# Fitting a helical minibinder to a rhodanese-related sulfurtransferase

A protein surface that mixes aromatic rings with charged groups poses a chemical problem: a binder must cover the rings without stranding nearby charges away from water. The site considered here, on a rhodanese-related sulfurtransferase from Allokutzneria, set tryptophans among arginines, histidine and acidic residues.

Target sequence: MTRVAANPAEPSAAAAHFRHLLSVETDPADLRADMEDGEGGFLVLDVRAPEHYAAGHIPGAISLPAKDITAETTRDLPRGDVLVTYCWGPGCNGADKGALKLAELGFTVKKLIGGFQTWRWDRHPVETGTDQERG

The starting design, a helical minibinder of 89 residues: SKRAEARAAYARLSRSEQKKYSNAPMRLHVEFADTMKKMGLSADEAADLLEDFLDENMEELLDYLKETSSNDDVYKKFKEAFEKYLAEQ

Folding the sequences together gives this model.
């Protein structure tokens, strides 16, 4: 008896599922590569509490806690960009909650797989402090 | 390597244990941010120092998770270990 091989999806159903995942998620390696290449078209949103943002965040990220996402707090966010949400990591669903709220407001969104924990595990750079554009 | 060993040990944790683990490093980032800045560390250097601490002490830190039930008590142990680590730098 095998747990791993039990009840696999049909190939076409699996393909549809993974195509969907790739359309709503990105990972730290791709984000870091685009940042290094100077690629535009996205904006990273840190949906953690502001004190976590101040203690260390992904460079260029804007602080917008998931609980504070509303039509008013997002009115100046770029509709033409992909908004990329992140939280702490695997034990936190704040990035999913934030992405859902943004999608319901009509934004194009992706979640950063693994959050800040994975970003740091791969030793990608960080910034500290507050974003004065937000305050 | 210490980093490879730490990542393997983390991967063996249950999801519940991984969630419990996340609480303490998160709080260390917040509580010691000013301290590390006053030590003259850049943002990158401070983040790397904390990650080095976690990698180098992973077995001991996971033992704390096993021995205690509350996030506050686990954090207290992580904090004591990190304070000692900083004093050795």
């Amino acid at each position: 008896m095998t747990r791993v091989a039990a009840n696999p999806a049909e190939p076409s159903a699996a393909a549809a599922h993974f195509r969907h995942l790739l359309s709503v998620e990105t990972d730290p390696a791709d984000l870091r590569a685009d940042m290094e290449d100077g690629e535009g078209g996205f904006l990273v949103l840190d949906v953690r509490a502001p004190e976590h943002y101040a203690a260390g965040h992904i460079p260029g990220a804007i602080s917008l806690p998931a609980k504070d996402i509303t039509a008013e707090t997002t009115r100046d966010l770029p509709r033409g960009d992909v908004l990329v949400t992140y939280c702490w990591g695997p034990g936190c669903n704040g990035a999913d909650k934030g992405a859902l709220k943004l999608a319901e407001l009509g934004f194009t969104v992706k979640k950063l797989i693994g959050g800040f924990q994975t970003w740091r595990w791969d030793r990608h750079p960080v910034e500290t402090g507050t974003d004065q554009e937000r305050g | 390597s210490k980093r490879a060993e730490a990542r393997a040990a983390y991967a063996r944790l249950s999801r519940s244990e991984q969630k419990k683990y996340s609480n303490a490093p998160m709080r260390l980032h917040v509580e010691f941010a000013d301290t590390m800045k006053k030590m003259g560390l850049s943002a990158d250097e401070a983040a790397d120092l904390l990650e080095d601490f976690l990698d180098e002490n992973m077995e001991e830190l996971l033992d704390y998770l096993k021995e205690t039930s509350s996030n506050d008590d686990v954090y207290k142990k992580f904090k004591e270990a990190f304070e000692k680590y900083l004093a050795e730098q």

All structures and effects on binding described here were computed, and none was tested by experiment. Each mutant was made from the best design so far and compared with it, and substituted positions always belong to the binder.

## The surface around target R120, W121 and R123

The first mutant combined K to M at position 19 with E to A at position 51. Binder K19 had rested against target G91, and binder E51 against target R120. When modeled, the pair appeared to impair binding. No reliable bound arrangement emerged, so the loss could not be traced to either substitution, and the starting design was retained.

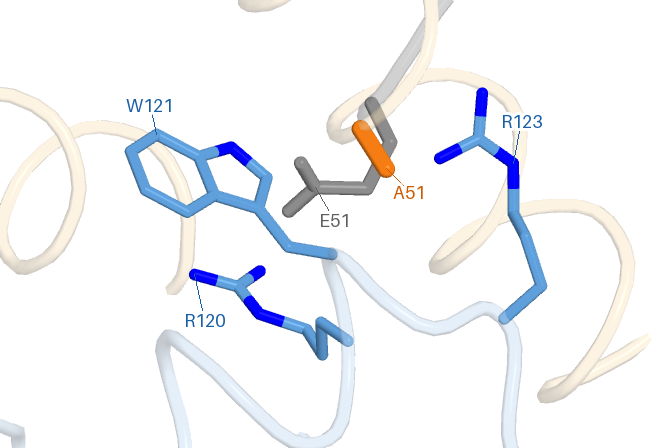
E to A at position 51 is shown near target R120, W121 and R123, with the old side chain gray, the new one orange and target residues blue. The close-ups each come from a single predicted structure, whose polar contacts are dashed; the text counts only contacts that most of the models share.

The next mutant carried A to F at position 33, E to K at position 51 and D to F at position 52. The original residues had, respectively, touched target A55, touched target R120 and formed a salt bridge with target R123. Scored against the target, it showed a large loss in predicted affinity. The binder could not be placed with confidence. Removing acids and adding a lysine beside arginines may have been costly, as may the bulky rings.

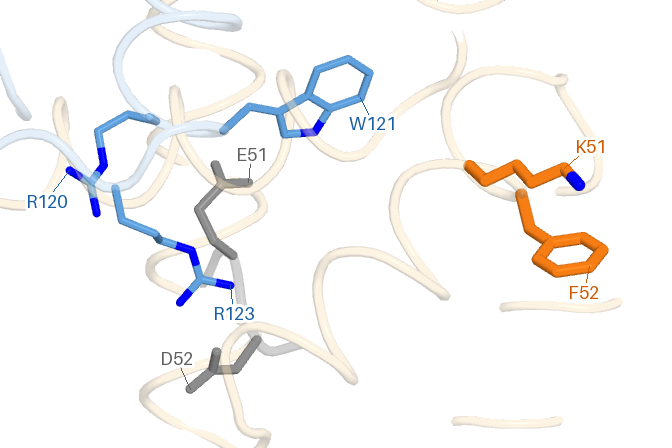
E to K at position 51 and D to F at position 52 are overlaid on the earlier pose, with target R120, W121 and R123.

R to G at position 7 was paired with A to G at position 43. Binder R7 had lain against target W121, hydrogen-bonded to its backbone and formed a salt bridge with target D122, while binder A43 had touched target V126, E127 and T128. The prediction was a probable impairment. No dependable complex was found, but glycine both removes side-chain contacts and tends to loosen helices.

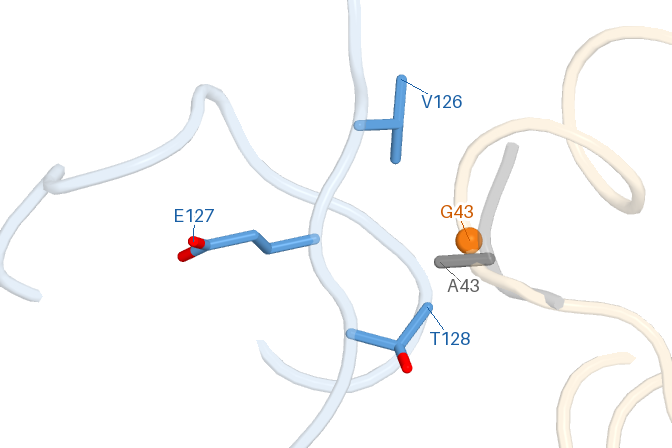
A to G at position 43 is shown with target V126, E127 and T128.

K to R at position 19 changed only the residue lying against target G91. In the model it appeared to leave binding about the same, and it was not kept. The arginine made no persistent contact, suggesting that the lysine's contact had contributed little.

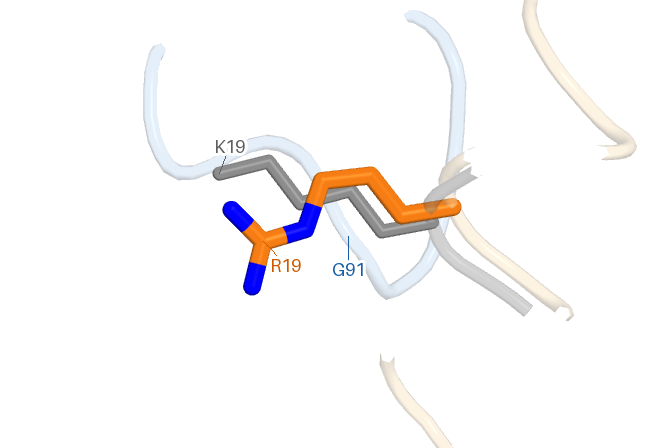
K to R at position 19 is shown with target G91.

Another mutant joined R to M at position 3, A to L at position 47 and D to Y at position 48. Binder R3 had sat near the like charge of target R123, A47 had touched target R120 and V126, and D48 had paired with target R120. Predicted affinity fell sharply. The binding geometry was unresolved, although crowding around target R120 and loss of the salt bridge were plausible causes.

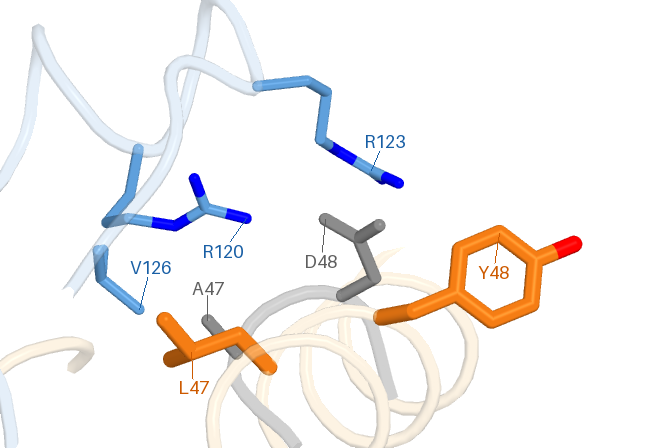
A to L at position 47 and D to Y at position 48 are overlaid on the earlier pose, with target R120, R123 and V126.

R to H at position 7, A to L at position 33 and D to E at position 48 altered the contacts with target W121 and D122, with A55, and with R120, respectively. The calculation indicated a probable severe impairment and gave no trustworthy pose. Keeping a negative charge at position 48 was evidently not enough in this combination.

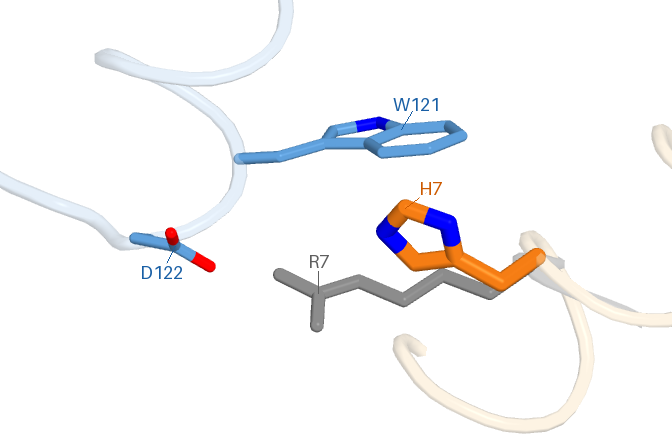
R to H at position 7 is overlaid on the earlier pose, with target W121 and D122.

E to Q at position 51 replaced the acid lying against target R120 with an amide of similar size. When modeled, it appeared to enhance binding greatly, and this mutant became the best design so far. Binder Q51 settled against target W121 and R123. Binder P25 also reached target W88 and binder D55 hydrogen-bonded to target W121, although binder R7 lost its bond to that residue's backbone. The glutamate had formed no salt bridge, so a neutral polar group was probably cheaper to bury there.

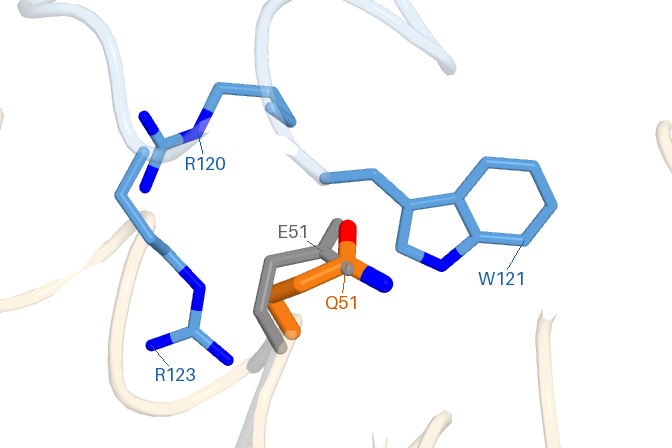
E to Q at position 51 is shown with target R120, W121 and R123.

## The binder's first and second helices

With Q51 in place, R to Y at position 7 was combined with V to M at position 30. Binder R7 had still engaged target W121 and D122, and V30 had touched the target's own E51 and H52. Scored against the target, the mutant showed a large predicted loss in affinity. The binder adopted a different pose, in which Y7 lay against target R123 and H124 and hydrogen-bonded to the H124 backbone, while M30 had no stable partner. Either substitution might have dislodged the earlier arrangement.

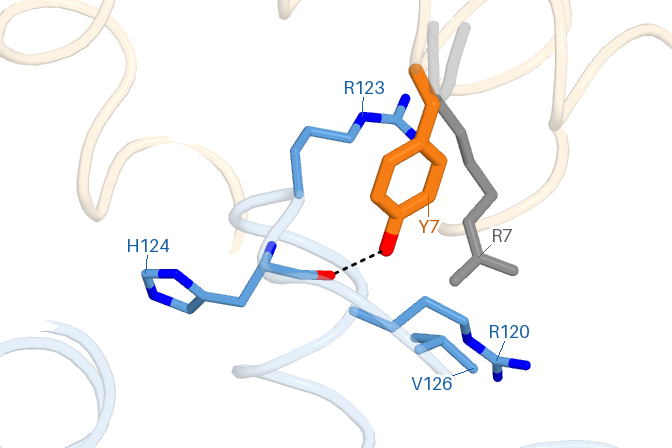
R to Y at position 7 is shown with target R120, R123, H124 and V126, with the old binder overlaid on the new pose.

M to E at position 26 put an acid where methionine had touched target H52 and W88. The prediction was a probable improvement, and the substitution was carried forward. Binder E26 kept those contacts and added a salt bridge to target R48, which likely explained the gain: its methylene groups could still meet the rings while its tip paired with a charge. Elsewhere, binder R15 reached target G91, binder H29 moved from target W88 to A55, and binder Y10 lost contact with target Q117.

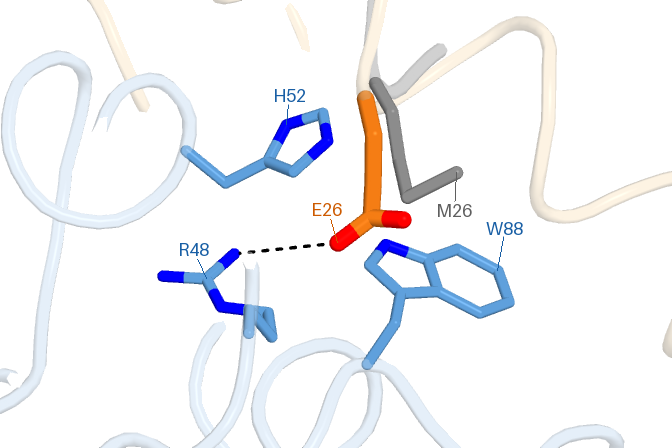
M to E at position 26 is shown with target R48, H52 and W88.

The following mutant carried R to E at position 3, D to N at position 48 and F to Y at position 82. Binder R3 had touched target W121 and bonded to its backbone, close to R123. Binder D48 had formed salt bridges with target R120 and R123, and F82 had made no regular contact. Modeled together, the substitutions appeared to impair binding severely. No convincing complex remained; the missing charge at position 48 was one possible cause.

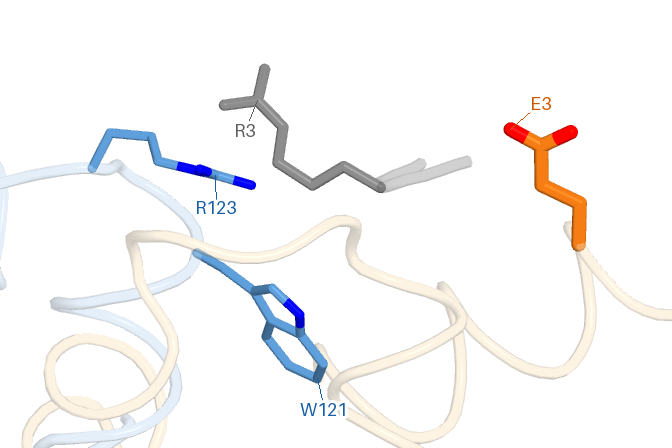
R to E at position 3 is overlaid on the earlier pose, with target W121 and R123.

Q to E at position 18 charged a residue that had only grazed target W88, P90 and G91. The computed loss in affinity was large. The binder's placement became uncertain, and such light contacts did not explain the size of the effect. An unpaired charge beside this loop may have been unfavorable.

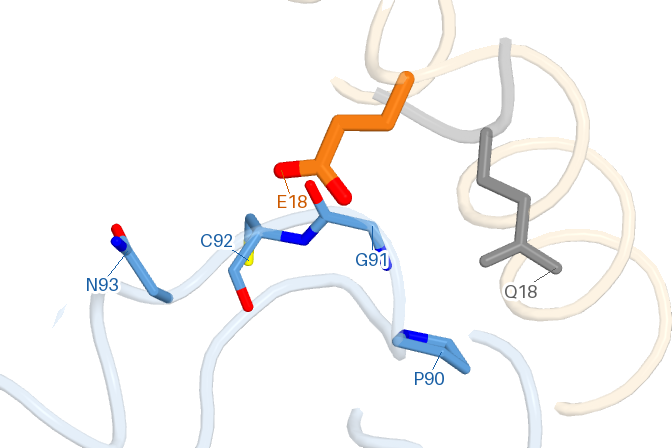
Q to E at position 18 is overlaid on the earlier pose, with target P90, G91, C92 and N93.

## The target's V126 loop and its arginines

D to N at position 44 came with D to K at position 63 and Y to E at position 64. Binder D44 had touched target P125 and hydrogen-bonded to the V126 backbone, whereas D63 and Y64 had no lasting target contacts. A probable improvement was predicted, and all three were kept. N44 retained the backbone bond but not the P125 contact, and K63 and E64 remained unengaged. Binder Y10 and A43 gained packing against target Q117 and T128, respectively. Binder R3 and Q51 lost hydrogen bonds to target W121 and Q117, and binder R15 left target G91. These mixed shifts offered no clear explanation.

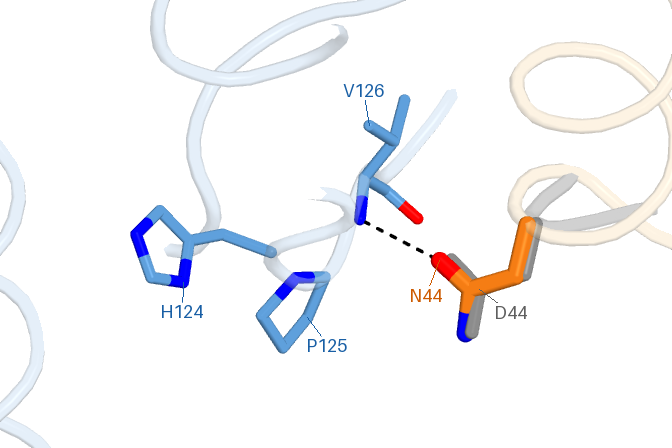
D to N at position 44 is shown with target H124, P125 and V126.

E to K at position 26 was then paired with A to Q at position 43. In the best design so far, E26 had formed salt bridges with target R48 and R120 and touched W88, while A43 had met target E127 and T128. In the model, the pair appeared to weaken binding greatly. K26 lay against target H52 and W88 and Q43 added hydrogen bonding to target T128, but binder D48 lost its salt bridge to target R123. Reversing a charge near the arginines probably outweighed the new bonding, though the larger residue at position 43 may also have contributed.

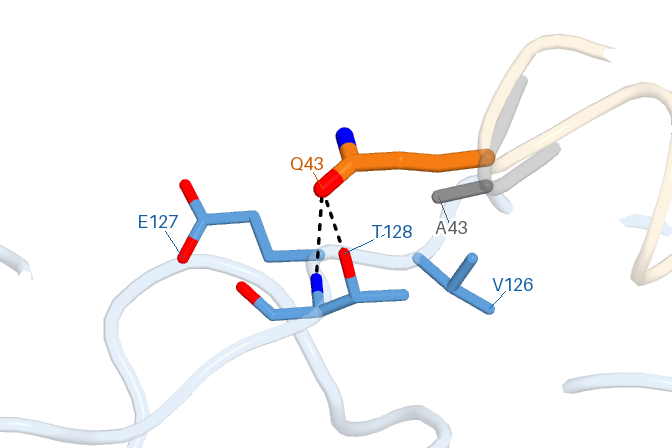
A to Q at position 43 is shown with target V126, E127 and T128.

D to N at position 48, now made alone, neutralized a residue that had paired with target R123. Scored against the target, it gave a large predicted loss in affinity. N48 hydrogen-bonded to target R120 and binder E26 to target H52, while binder D55 lost its bond to target W121. Because asparagine is nearly the shape of aspartate, the result suggested that charge mattered here. The earlier glutamate mutant had kept that charge, but had also lengthened the side chain and changed other positions.

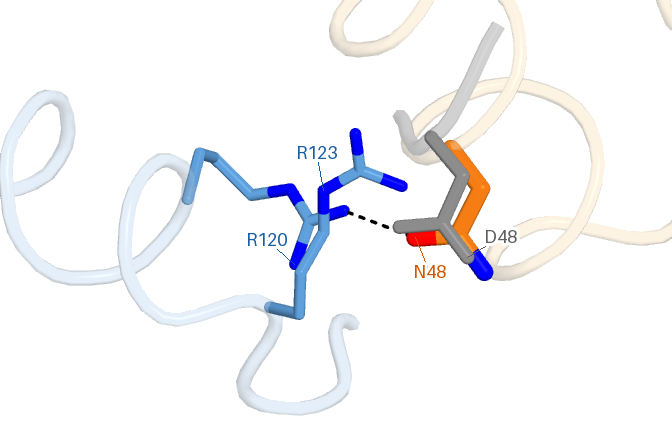
D to N at position 48 is shown with target R120 and R123.

K to R at position 19, E to K at position 26 and D to N at position 52 changed a contact with target G91, salt bridges with target R48 and R120, and a salt bridge with target R123, respectively. The calculation pointed to a probable impairment. R19 touched target G91 and bonded to its backbone, K26 met target H52 and W88, and N52 hydrogen-bonded to target R123. Binder D48 lost its pairing with R123, and binder H29 shifted from target A55 to W88. Hydrogen bonds again seemed a poor exchange for complementary charges.

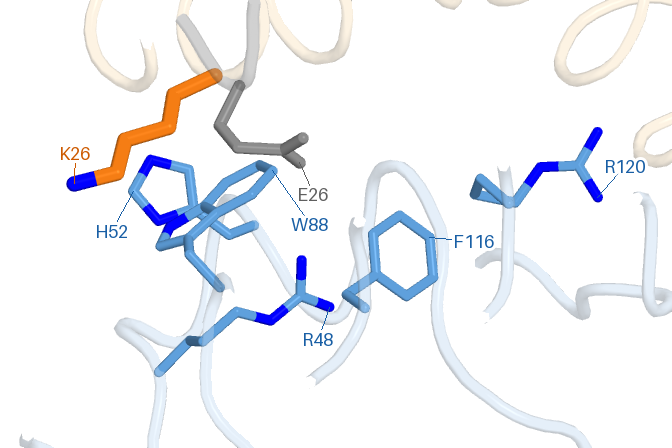
E to K at position 26 is shown with target R48, H52, W88, F116 and R120.

## Around the target's tryptophans and R120

R to E at position 3 was combined with P to V at position 25. Binder R3 had been near the positive charge of target R123, and P25 had only brushed target R120. When modeled, the pair appeared to enhance binding, and both were carried forward. E3 just skimmed target W121, V25 rested on target W88, and binder H29 lost its bond to the target A55 backbone. Reduced repulsion, added packing and removal of a proline from a helix could each have helped. The earlier mutant containing E3 had also carried N48, which might account for its different outcome.

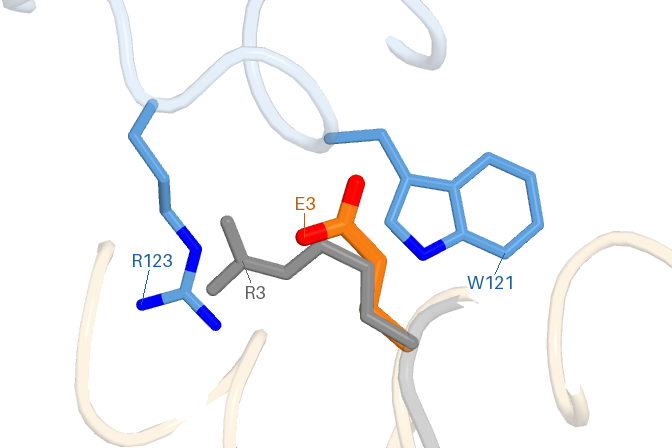
R to E at position 3 is shown with target W121 and R123.

A to D at position 47 placed an acid where alanine had fitted against target R120 and V126. Predicted affinity fell, and the substitution was not kept. D47 retained those contacts and formed a salt bridge with R120, but binder D48 lost its own bridge to that arginine. Binder Q51 also left R120, and binder V30 left target E51. The new acid seemed to compete with its neighbor, in a space that probably suited alanine better than aspartate or the earlier leucine.

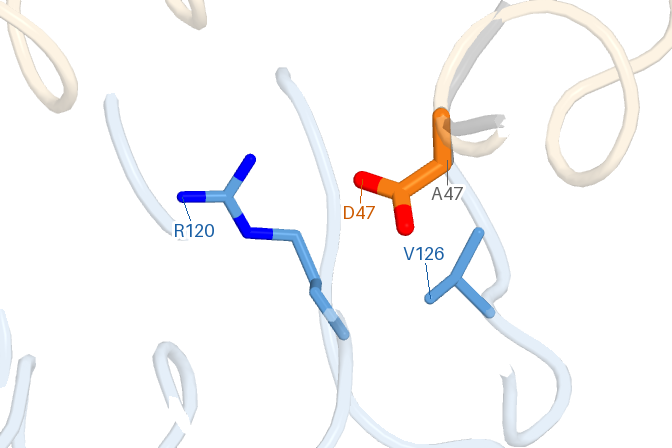
A to D at position 47 is shown with target R120 and V126.

## The interface as a whole

The best design overall carried R to E at position 3, P to V at 25, M to E at 26, D to N at 44, E to Q at 51, D to K at 63 and Y to E at 64. It was predicted to bind far better than the starting design, with a confidently modeled interface.

Final sequence: SKEAEARAAYARLSRSEQKKYSNAVERLHVEFADTMKKMGLSANEAADLLQDFLDENMEELLKELKETSSNDDVYKKFKEAFEKYLAEQ

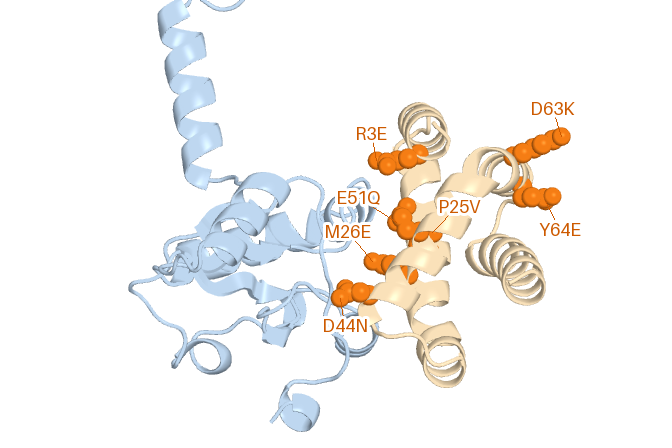
The whole final complex is shown with the target pale blue, the binder pale orange and side chains that differ from the start as orange spheres.

The predictions favored a binder that met target R120 and R123 with aspartates at positions 48, 52 and 55, the evidence being most direct for D48. Among those acids, they favored neutral glutamine at position 51, against target W121, and a small alanine at position 47. Binder R7, Y10 and M58 further enclosed W121, while A43 and N44 followed the target loop from P125 to T128.

Around target H52 and W88, the predictions favored glutamate at position 26, although its salt bridges varied between models and were absent from the final one. Binder S22, V25 and H29 also covered W88, and the compact nonpolar V30 and A33 lay along the target helix bearing E51, H52 and A55.

The predictions disfavored neutralizing position 48 or placing an acid at position 18 or 47. Mutants that put lysine at position 26, replaced R7 or D52, or enlarged position 30 or 33 also fared worse, though these substitutions were only seen in combinations. Overall, the models favored negative charge where it could pair with a target arginine without displacing a neighbor, with mostly neutral side chains covering the tryptophans.